# An antibody Fv against a Thorarchaeota TIGR04076 family protein

## The starting interface

The target is a TIGR04076 family protein from Candidatus Thorarchaeota. Every structure and binding outcome here comes from computation rather than experiment.

Target sequence: MKGRVKITVIKTFSPEEVFGHEILRDGKPIQACSYEVGEEFIMDHHLNRPKEFCGQAWHDLYNTLMIYYYGGDYDYPEPGVTYQPCSDGIRPVIFKIEKMRE

Starting design: VH: EVQLQQSGPELVKPGASVKISCKTSGYEVEDHLTYWVKQSLGKSLEWIGGNIPNLDYKTYKQFFKGKATLTVDKSSSTAYMELRSLTSEDSAVYYCARPLVNSRRTLKFWGQGTSVTVSS VL: DIVMTQSQKFMSTSVGDRVSVTCKSSQNVDILLAWYQQKPGQSPKALIYSADDRFSGVPDHFTGSGSGTDFTLTISNVQSADLAEYFCQQGKSSSITFGGGTKLEIK

Here is the predicted structure of the unmutated complex.
């Protein structure tokens, strides 16, 4: 059964939180990704990436988004809900991915 | 339908505190980010902060740290902002708002505003 | 903070005209730019997000454009109902900032 899929930002990590110290680029500390915790994105029946959603993160989540859209389910940690990070190992973002039902 | 309804106008003395309520309907207030925005007469909008209780997340603009406190009462579906140590510079209309889905920090849903007047 | 500048504080126009409201950010905000309309005594109403996407129910004579640091809200075929103040807002930074506003007058 096809259905929309919701992505929610649940946590961001600064490099200091990940490494215990700042990571510098060109003499400046790299900052946490600027997503706001609680931001929501929906993949609708057009299957397009929302313009304001990071392309790298979309790629990282894409397999799960497709599985969930076409009625698949990991059933972990619970039915219709899973969690995945982006692939940025310096300032990661954790996403909740859930099937929309109504 | 998503709706945000705020408490009525407040007239307060300098040094006092005020607590503005924002009663929500059409969604679970504890699962969604509630932002607060200040608008002084004849001026632009200033973001104050936001709160999403179920993720244990609060954020404040630096200027408003220590001035504003954001809370949510899940049982009444109501978000609150308390402003303390009021001065005439705190006189403004205050809005609660909820961000849009599929957009970063765009405020789609707004309360009607609460006027706070600090009189000397 | 990212400073959002709307250099035109007031604009006067006539019904049927085309007007352009400009907004400039002090730093690159990519496409993370929204436009709001505020009529007297009302809360703001979101018109545009992602620099050029209209919200459902917003008339198609409102057009957003730009990216990076320079943004424009174009109102074609201005209507009397478009009498309002218009604000831009960046969403790139966690410290959200708004432009100073542009008041559109219909003569």

Numbering is sequential along each chain. Binder residues carry VH or VL, and unprefixed residues are the target's. Each step edits the parent, the best design so far.

The Fv covers an acidic stretch from S34 to I42 and the P50–E52 loop. In CDR-H3, VH N102 pairs backbone to backbone with E40, while VH R98, VH R104 and VH R105 form salt bridges with E40, E39 and E36, respectively. CDR-H1 and CDR-H2 surround E36 and V37, and CDR-L2 meets K51 and E52.

## CDR-H3 along the acidic strand

Step 1. With VH R98N, predicted binding comes out weaker than the parent's. Asparagine, short and neutral, loses the E40 salt bridge and finds no lasting replacement. Hydrogen bonds from VH S103 and VH R104 to E52 also disappear, suggesting that the arginine helps position the loop.

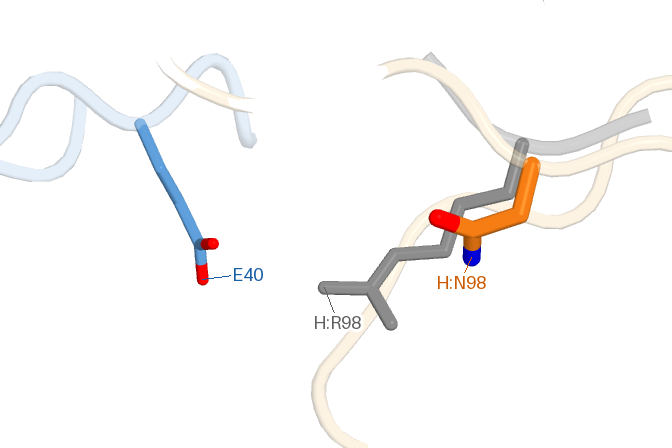
VH R98N beside E40, with the old side chain gray, the new one orange and the target blue. Dashes in these pictures mark polar contacts in a single prediction; only those that persist from model to model count as bonds in the text.

Step 2. The edit is VH R104I, and the predicted outcome is essentially no change. Isoleucine gives up the S34 hydrogen bonds and E39 salt bridge but still lies against Y35, E39, F41 and E52. Nonpolar contact seems to offset the polar losses. The parent stays.

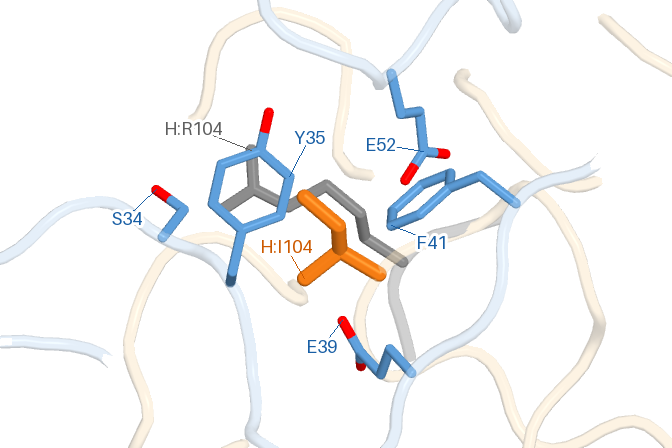
VH R104I among S34, Y35, E39, F41 and E52.

Step 3. VH V101I is expected to leave binding about as it is. The larger side chain keeps E40 and I42 but loses F41, so the extra carbon brings no evident benefit.

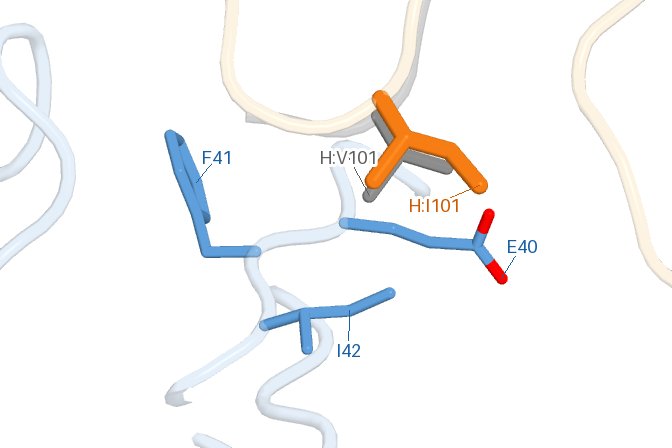
VH V101I beside E40, F41 and I42.

## Around S34 and E36

Step 4. For VH Y57A + VH N102D + VH R105K, the predicted effect is unfavorable. Alanine loses tyrosine's hydrogen bond and packing with E36, and lysine trades the E36 salt bridge for one with E39. Aspartate keeps asparagine's contacts but adds negative charge near an acidic surface. Any of these could contribute.

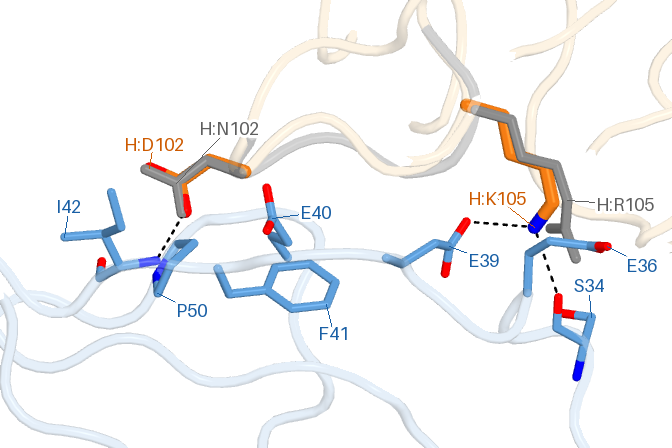
VH N102D + VH R105K with S34, E36, E39, E40, I42 and P50.

Step 5. VL S94N: modelled binding holds steady. Serine only grazes E36, whereas asparagine rests against S34. Meanwhile VH R105 stops packing against E36, perhaps cancelling the gain.

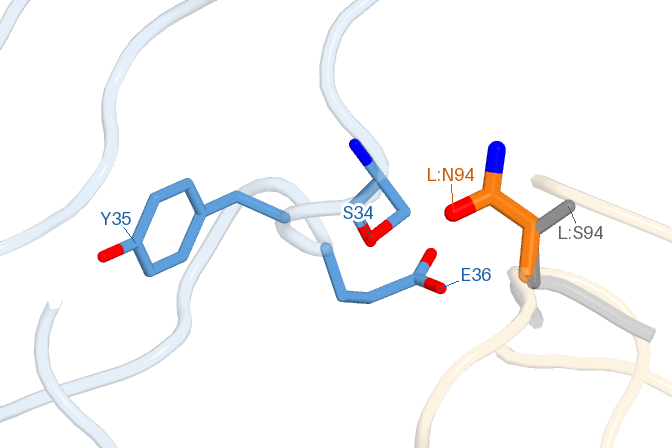
VL S94N near S34, Y35 and E36.

Step 6. The VH R105K variant is predicted to bind neither more nor less strongly than the parent. Lysine keeps the hydrogen bond to the S34 backbone and pairs with E39 instead of E36. Either glutamate apparently serves, which shifts suspicion in step 4 toward the other two edits.

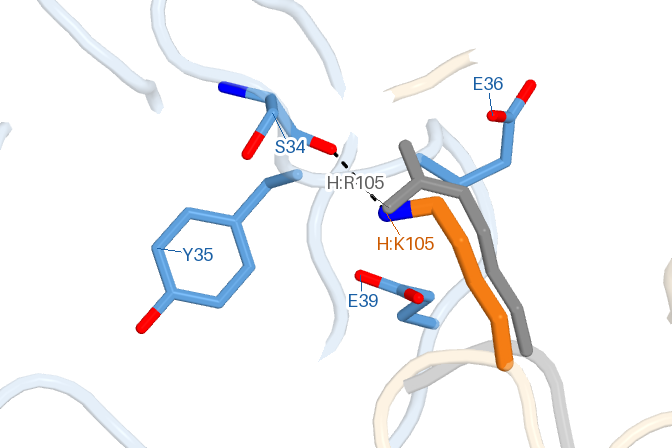
VH R105K with S34, Y35, E36 and E39.

Step 7. With VH R105H, computed binding is weaker. Histidine retains the hydrogen bonds to S34 and E39 but forms no salt bridge, and neighboring VH R104 loses its own bridge to E39. A short, mostly neutral ring probably suits this site less than a flexible cation.

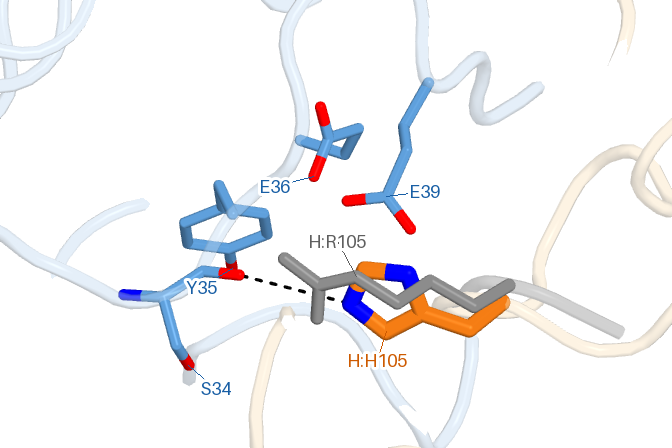
VH R105H with S34, Y35, E36 and E39.

## CDR-H3 and the surrounding loops

Step 8. The edits are VH L33I + VH Y57N + VH N102R, and the predicted outcome is a steep decline. The complex cannot be placed reliably, so new contacts are unknown. The edits alter two supports for E36 and put a long side chain at the strand pairing, but their effects cannot be separated.

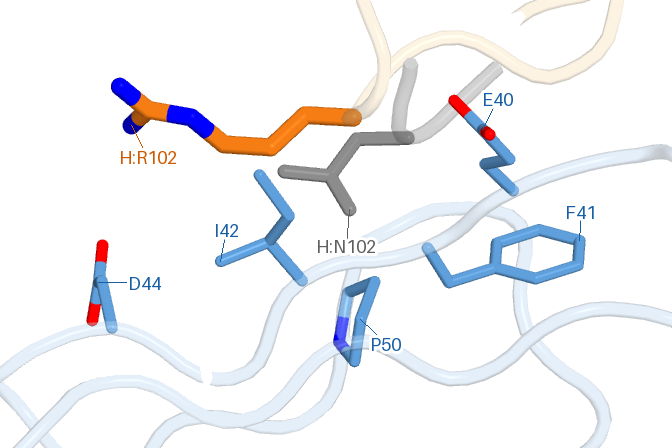
VH N102R with E40, F41, I42, D44 and P50.

Step 9. VH I52L + VH P99L + VH R105K is expected to improve binding. VH L52 settles against V37, which isoleucine only brushed, and VH L99 just reaches E39. VH K105 packs against E36 and E39 without a salt bridge. VH Y35 gains a hydrogen bond to E36, while VH H32 loses one to E40. Since the lysine edit alone was neutral, the leucines or the combination probably matter. All three edits carry forward.

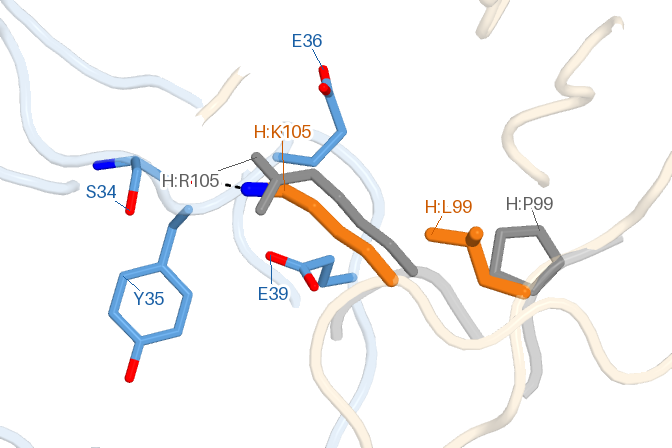
VH R105K + VH P99L near S34, Y35, E36 and E39.

Step 10. For VH H32Y + VH K105R + VL D53T + VL S94G, the modelled effect is unfavorable. Tyrosine adds packing against E40, but the restored arginine regains no salt bridge and glycine offers little contact. Threonine reduces the K51 salt bridge to a hydrogen bond, a plausible but unisolated cost.

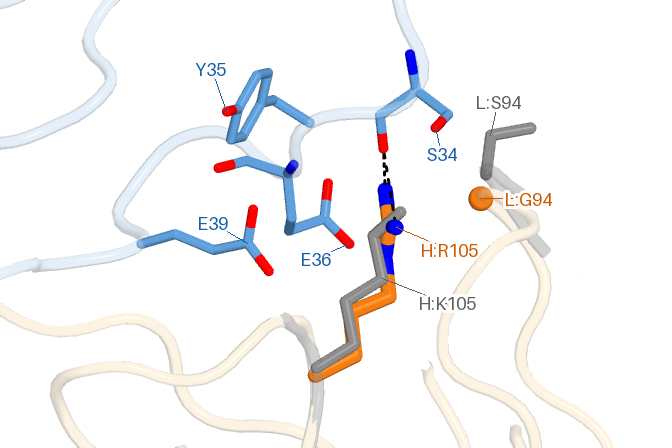
VH K105R + VL S94G near S34, Y35, E36 and E39.

Step 11. VH L100M + VL F55L + VL S94N + VL I96V: predicted binding improves over the parent. Only VL N94 makes steady target contact, against S34, and that edit was neutral in step 5. Packing against E39 passes from VH K105 to VH R104. These contacts do not explain the gain. All four edits enter the parent.

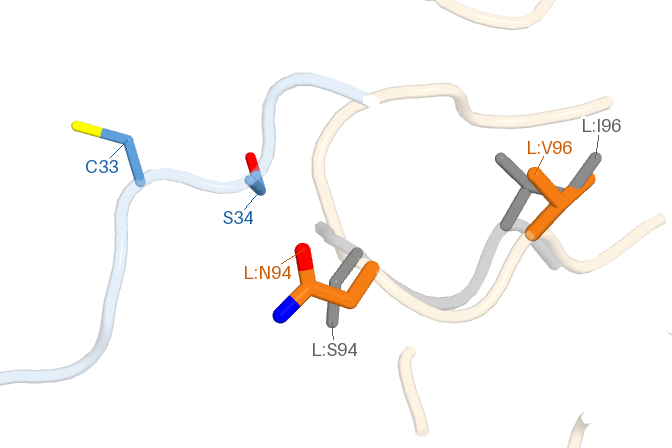
VL S94N + VL I96V with C33 and S34.

## The K51–E52 loop and the strand edge

Step 12. The VH L33V + VL S50R + VL S93D variant is predicted to be by far the weaker binder. Valine loses leucine's contact with E36, as do VH Y35 and VH K105. Arginine lies against K51 and E52 but loses the hydrogen bonds serine made to E52. Aspartate, like the serine before it, scarcely meets S34. Disturbing both E36 and E52 may explain the size of the drop.

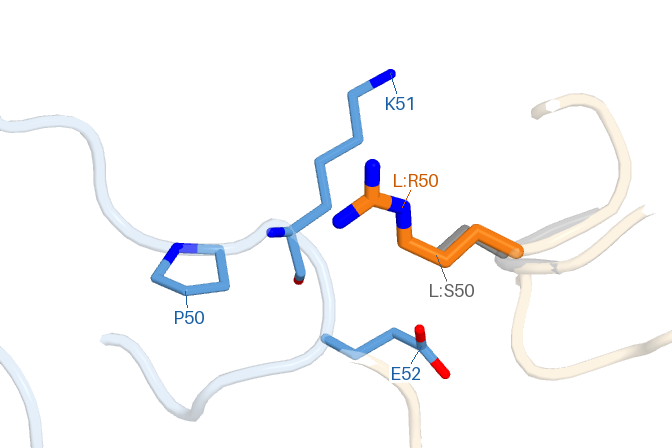
VL S50R beside P50, K51 and E52.

Step 13. With VH H32Y + VH L55W + VH N102W + VL S93Y, computed binding comes out far weaker. No dependable binding arrangement emerges. These large aromatics may crowd the interface, including the sites facing I10, V37 and I42, but none can be singled out.

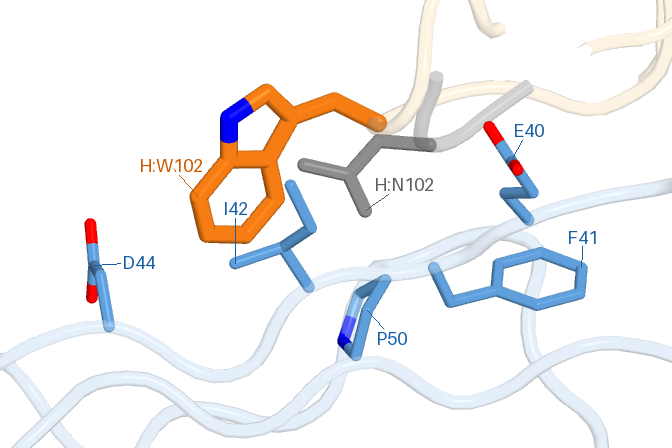
VH N102W with E40, F41, I42, D44 and P50.

Step 14. The edit is VH N102I, and the predicted outcome is a large decline. Backbone pairing with E40 survives, but the hydrogen bond to the I42 backbone and the packing against P50 vanish. Isoleucine has no polar group to offer the strand edge, which probably explains the loss. Replacing this asparagine may also have contributed in steps 4, 8 and 13.

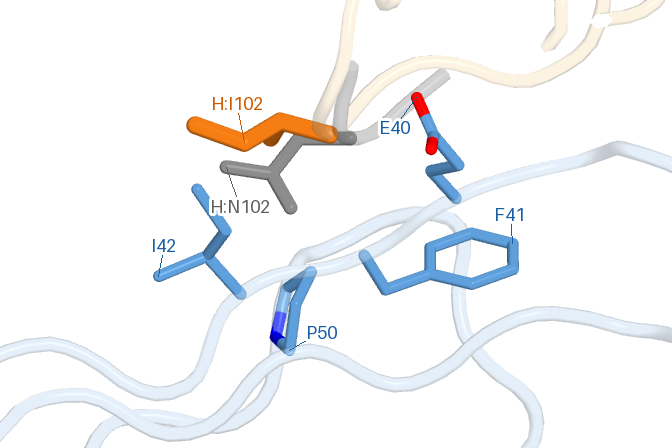
VH N102I beside E40, F41, I42 and P50.

Step 15. VH S103H + VL D53W + VL N94Q is expected to weaken binding greatly. Histidine loses serine's hydrogen bond to E52, tryptophan replaces the K51 salt bridge with packing, and glutamine only skims C33 through E36. VH R104 also loses packing against E39 and E52. Added bulk seems a poor substitute for these short polar contacts.

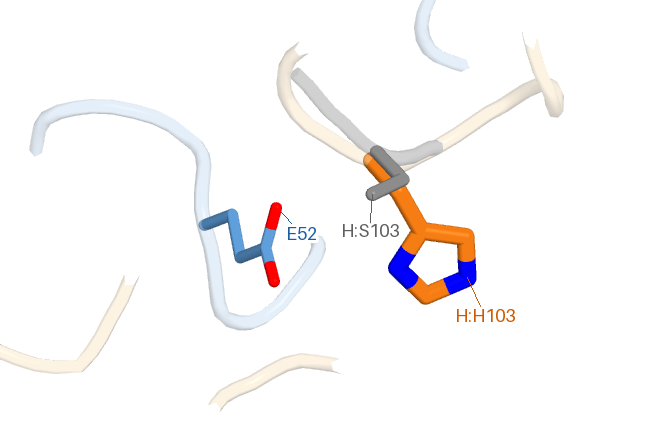
VH S103H beside E52.

## The Y35–F41 patch

Step 16. For VH R104I, the predicted effect is favorable. Isoleucine packs against S34, Y35, E39, F41 and E52 and keeps the backbone hydrogen bond to E52, though the S34 hydrogen bonds go. VH L99 gains contact with E36, while VL N94 loses S34. Unlike in step 2, this parent's arginine has no E39 salt bridge to surrender, which may explain why the same edit now helps. It carries forward.

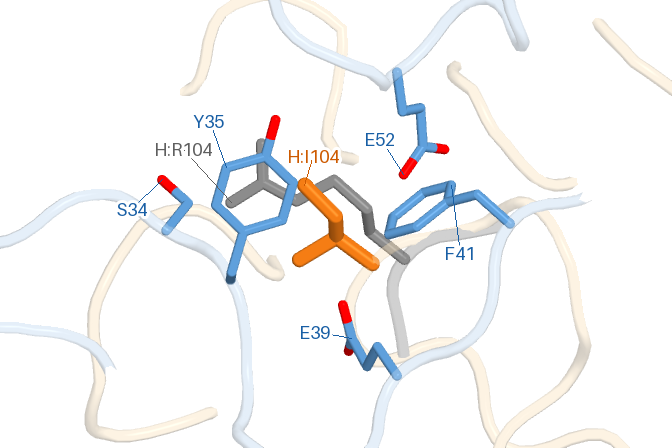
VH R104I among S34, Y35, E39, F41 and E52.

Step 17. VH D31L + VH H32Y + VH I104R + VL D53T: modelled binding deteriorates. Leucine makes no steady contact, and tyrosine only brushes K6 and E40. Arginine recovers the S34 hydrogen bonds, but VH L99 loses E36 and E39, and threonine again removes a K51 salt bridge. The decline fits a reversal of step 16, although the other edits may contribute.

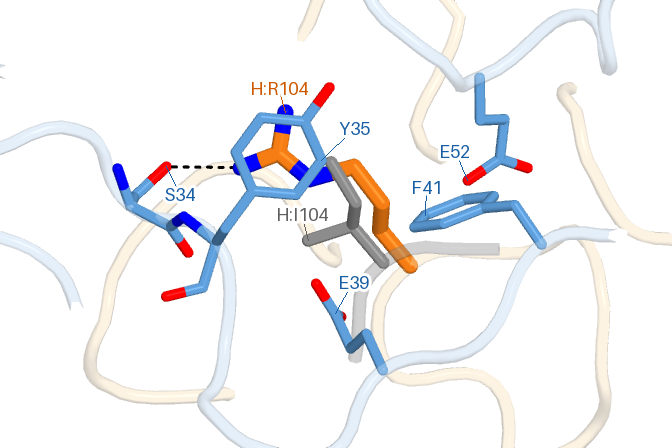
VH I104R among S34, Y35, E39, F41 and E52.

## What the target wants

The best design comes from step 16. It has a confidently modelled interface and is predicted to bind far better than the start. It carries VH I52L + VH P99L + VH L100M + VH R104I + VH R105K + VL F55L + VL S94N + VL I96V.

Final design: VH: EVQLQQSGPELVKPGASVKISCKTSGYEVEDHLTYWVKQSLGKSLEWIGGNLPNLDYKTYKQFFKGKATLTVDKSSSTAYMELRSLTSEDSAVYYCARLMVNSIKTLKFWGQGTSVTVSS VL: DIVMTQSQKFMSTSVGDRVSVTCKSSQNVDILLAWYQQKPGQSPKALIYSADDRLSGVPDHFTGSGSGTDFTLTISNVQSADLAEYFCQQGKSNSVTFGGGTKLEIK

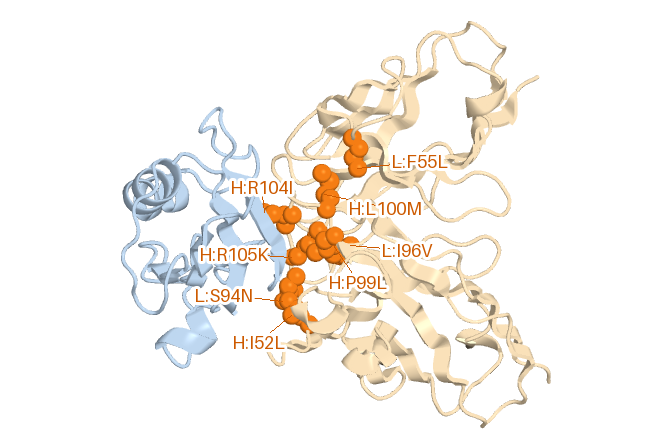
The final complex, with the target pale blue, the binder pale orange and side chains that differ from the start as orange spheres.

The predictions favor asparagine at VH 102, pairing with the E40 backbone and hydrogen bonding to the I42 backbone. Despite the target's acidity, they favor nonpolar isoleucine at VH 104 against Y35 and F41, given the accompanying edits. VH 105 suits lysine or arginine better than histidine, and VH R98 is worth retaining.

Evidence from combined edits supports keeping VH L33 and VH Y57 around E36, with leucines at VH 52 and VH 99 facing V37 and E39. It also favors the small hydroxyls of VH S103 and VL S50 at E52, and the negative charge of VL D53 at K51.

The predictions argue against a nonpolar or bulky residue at VH 102, against stripping contacts from E36, and against replacing short polar partners of K51 and E52 with large side chains.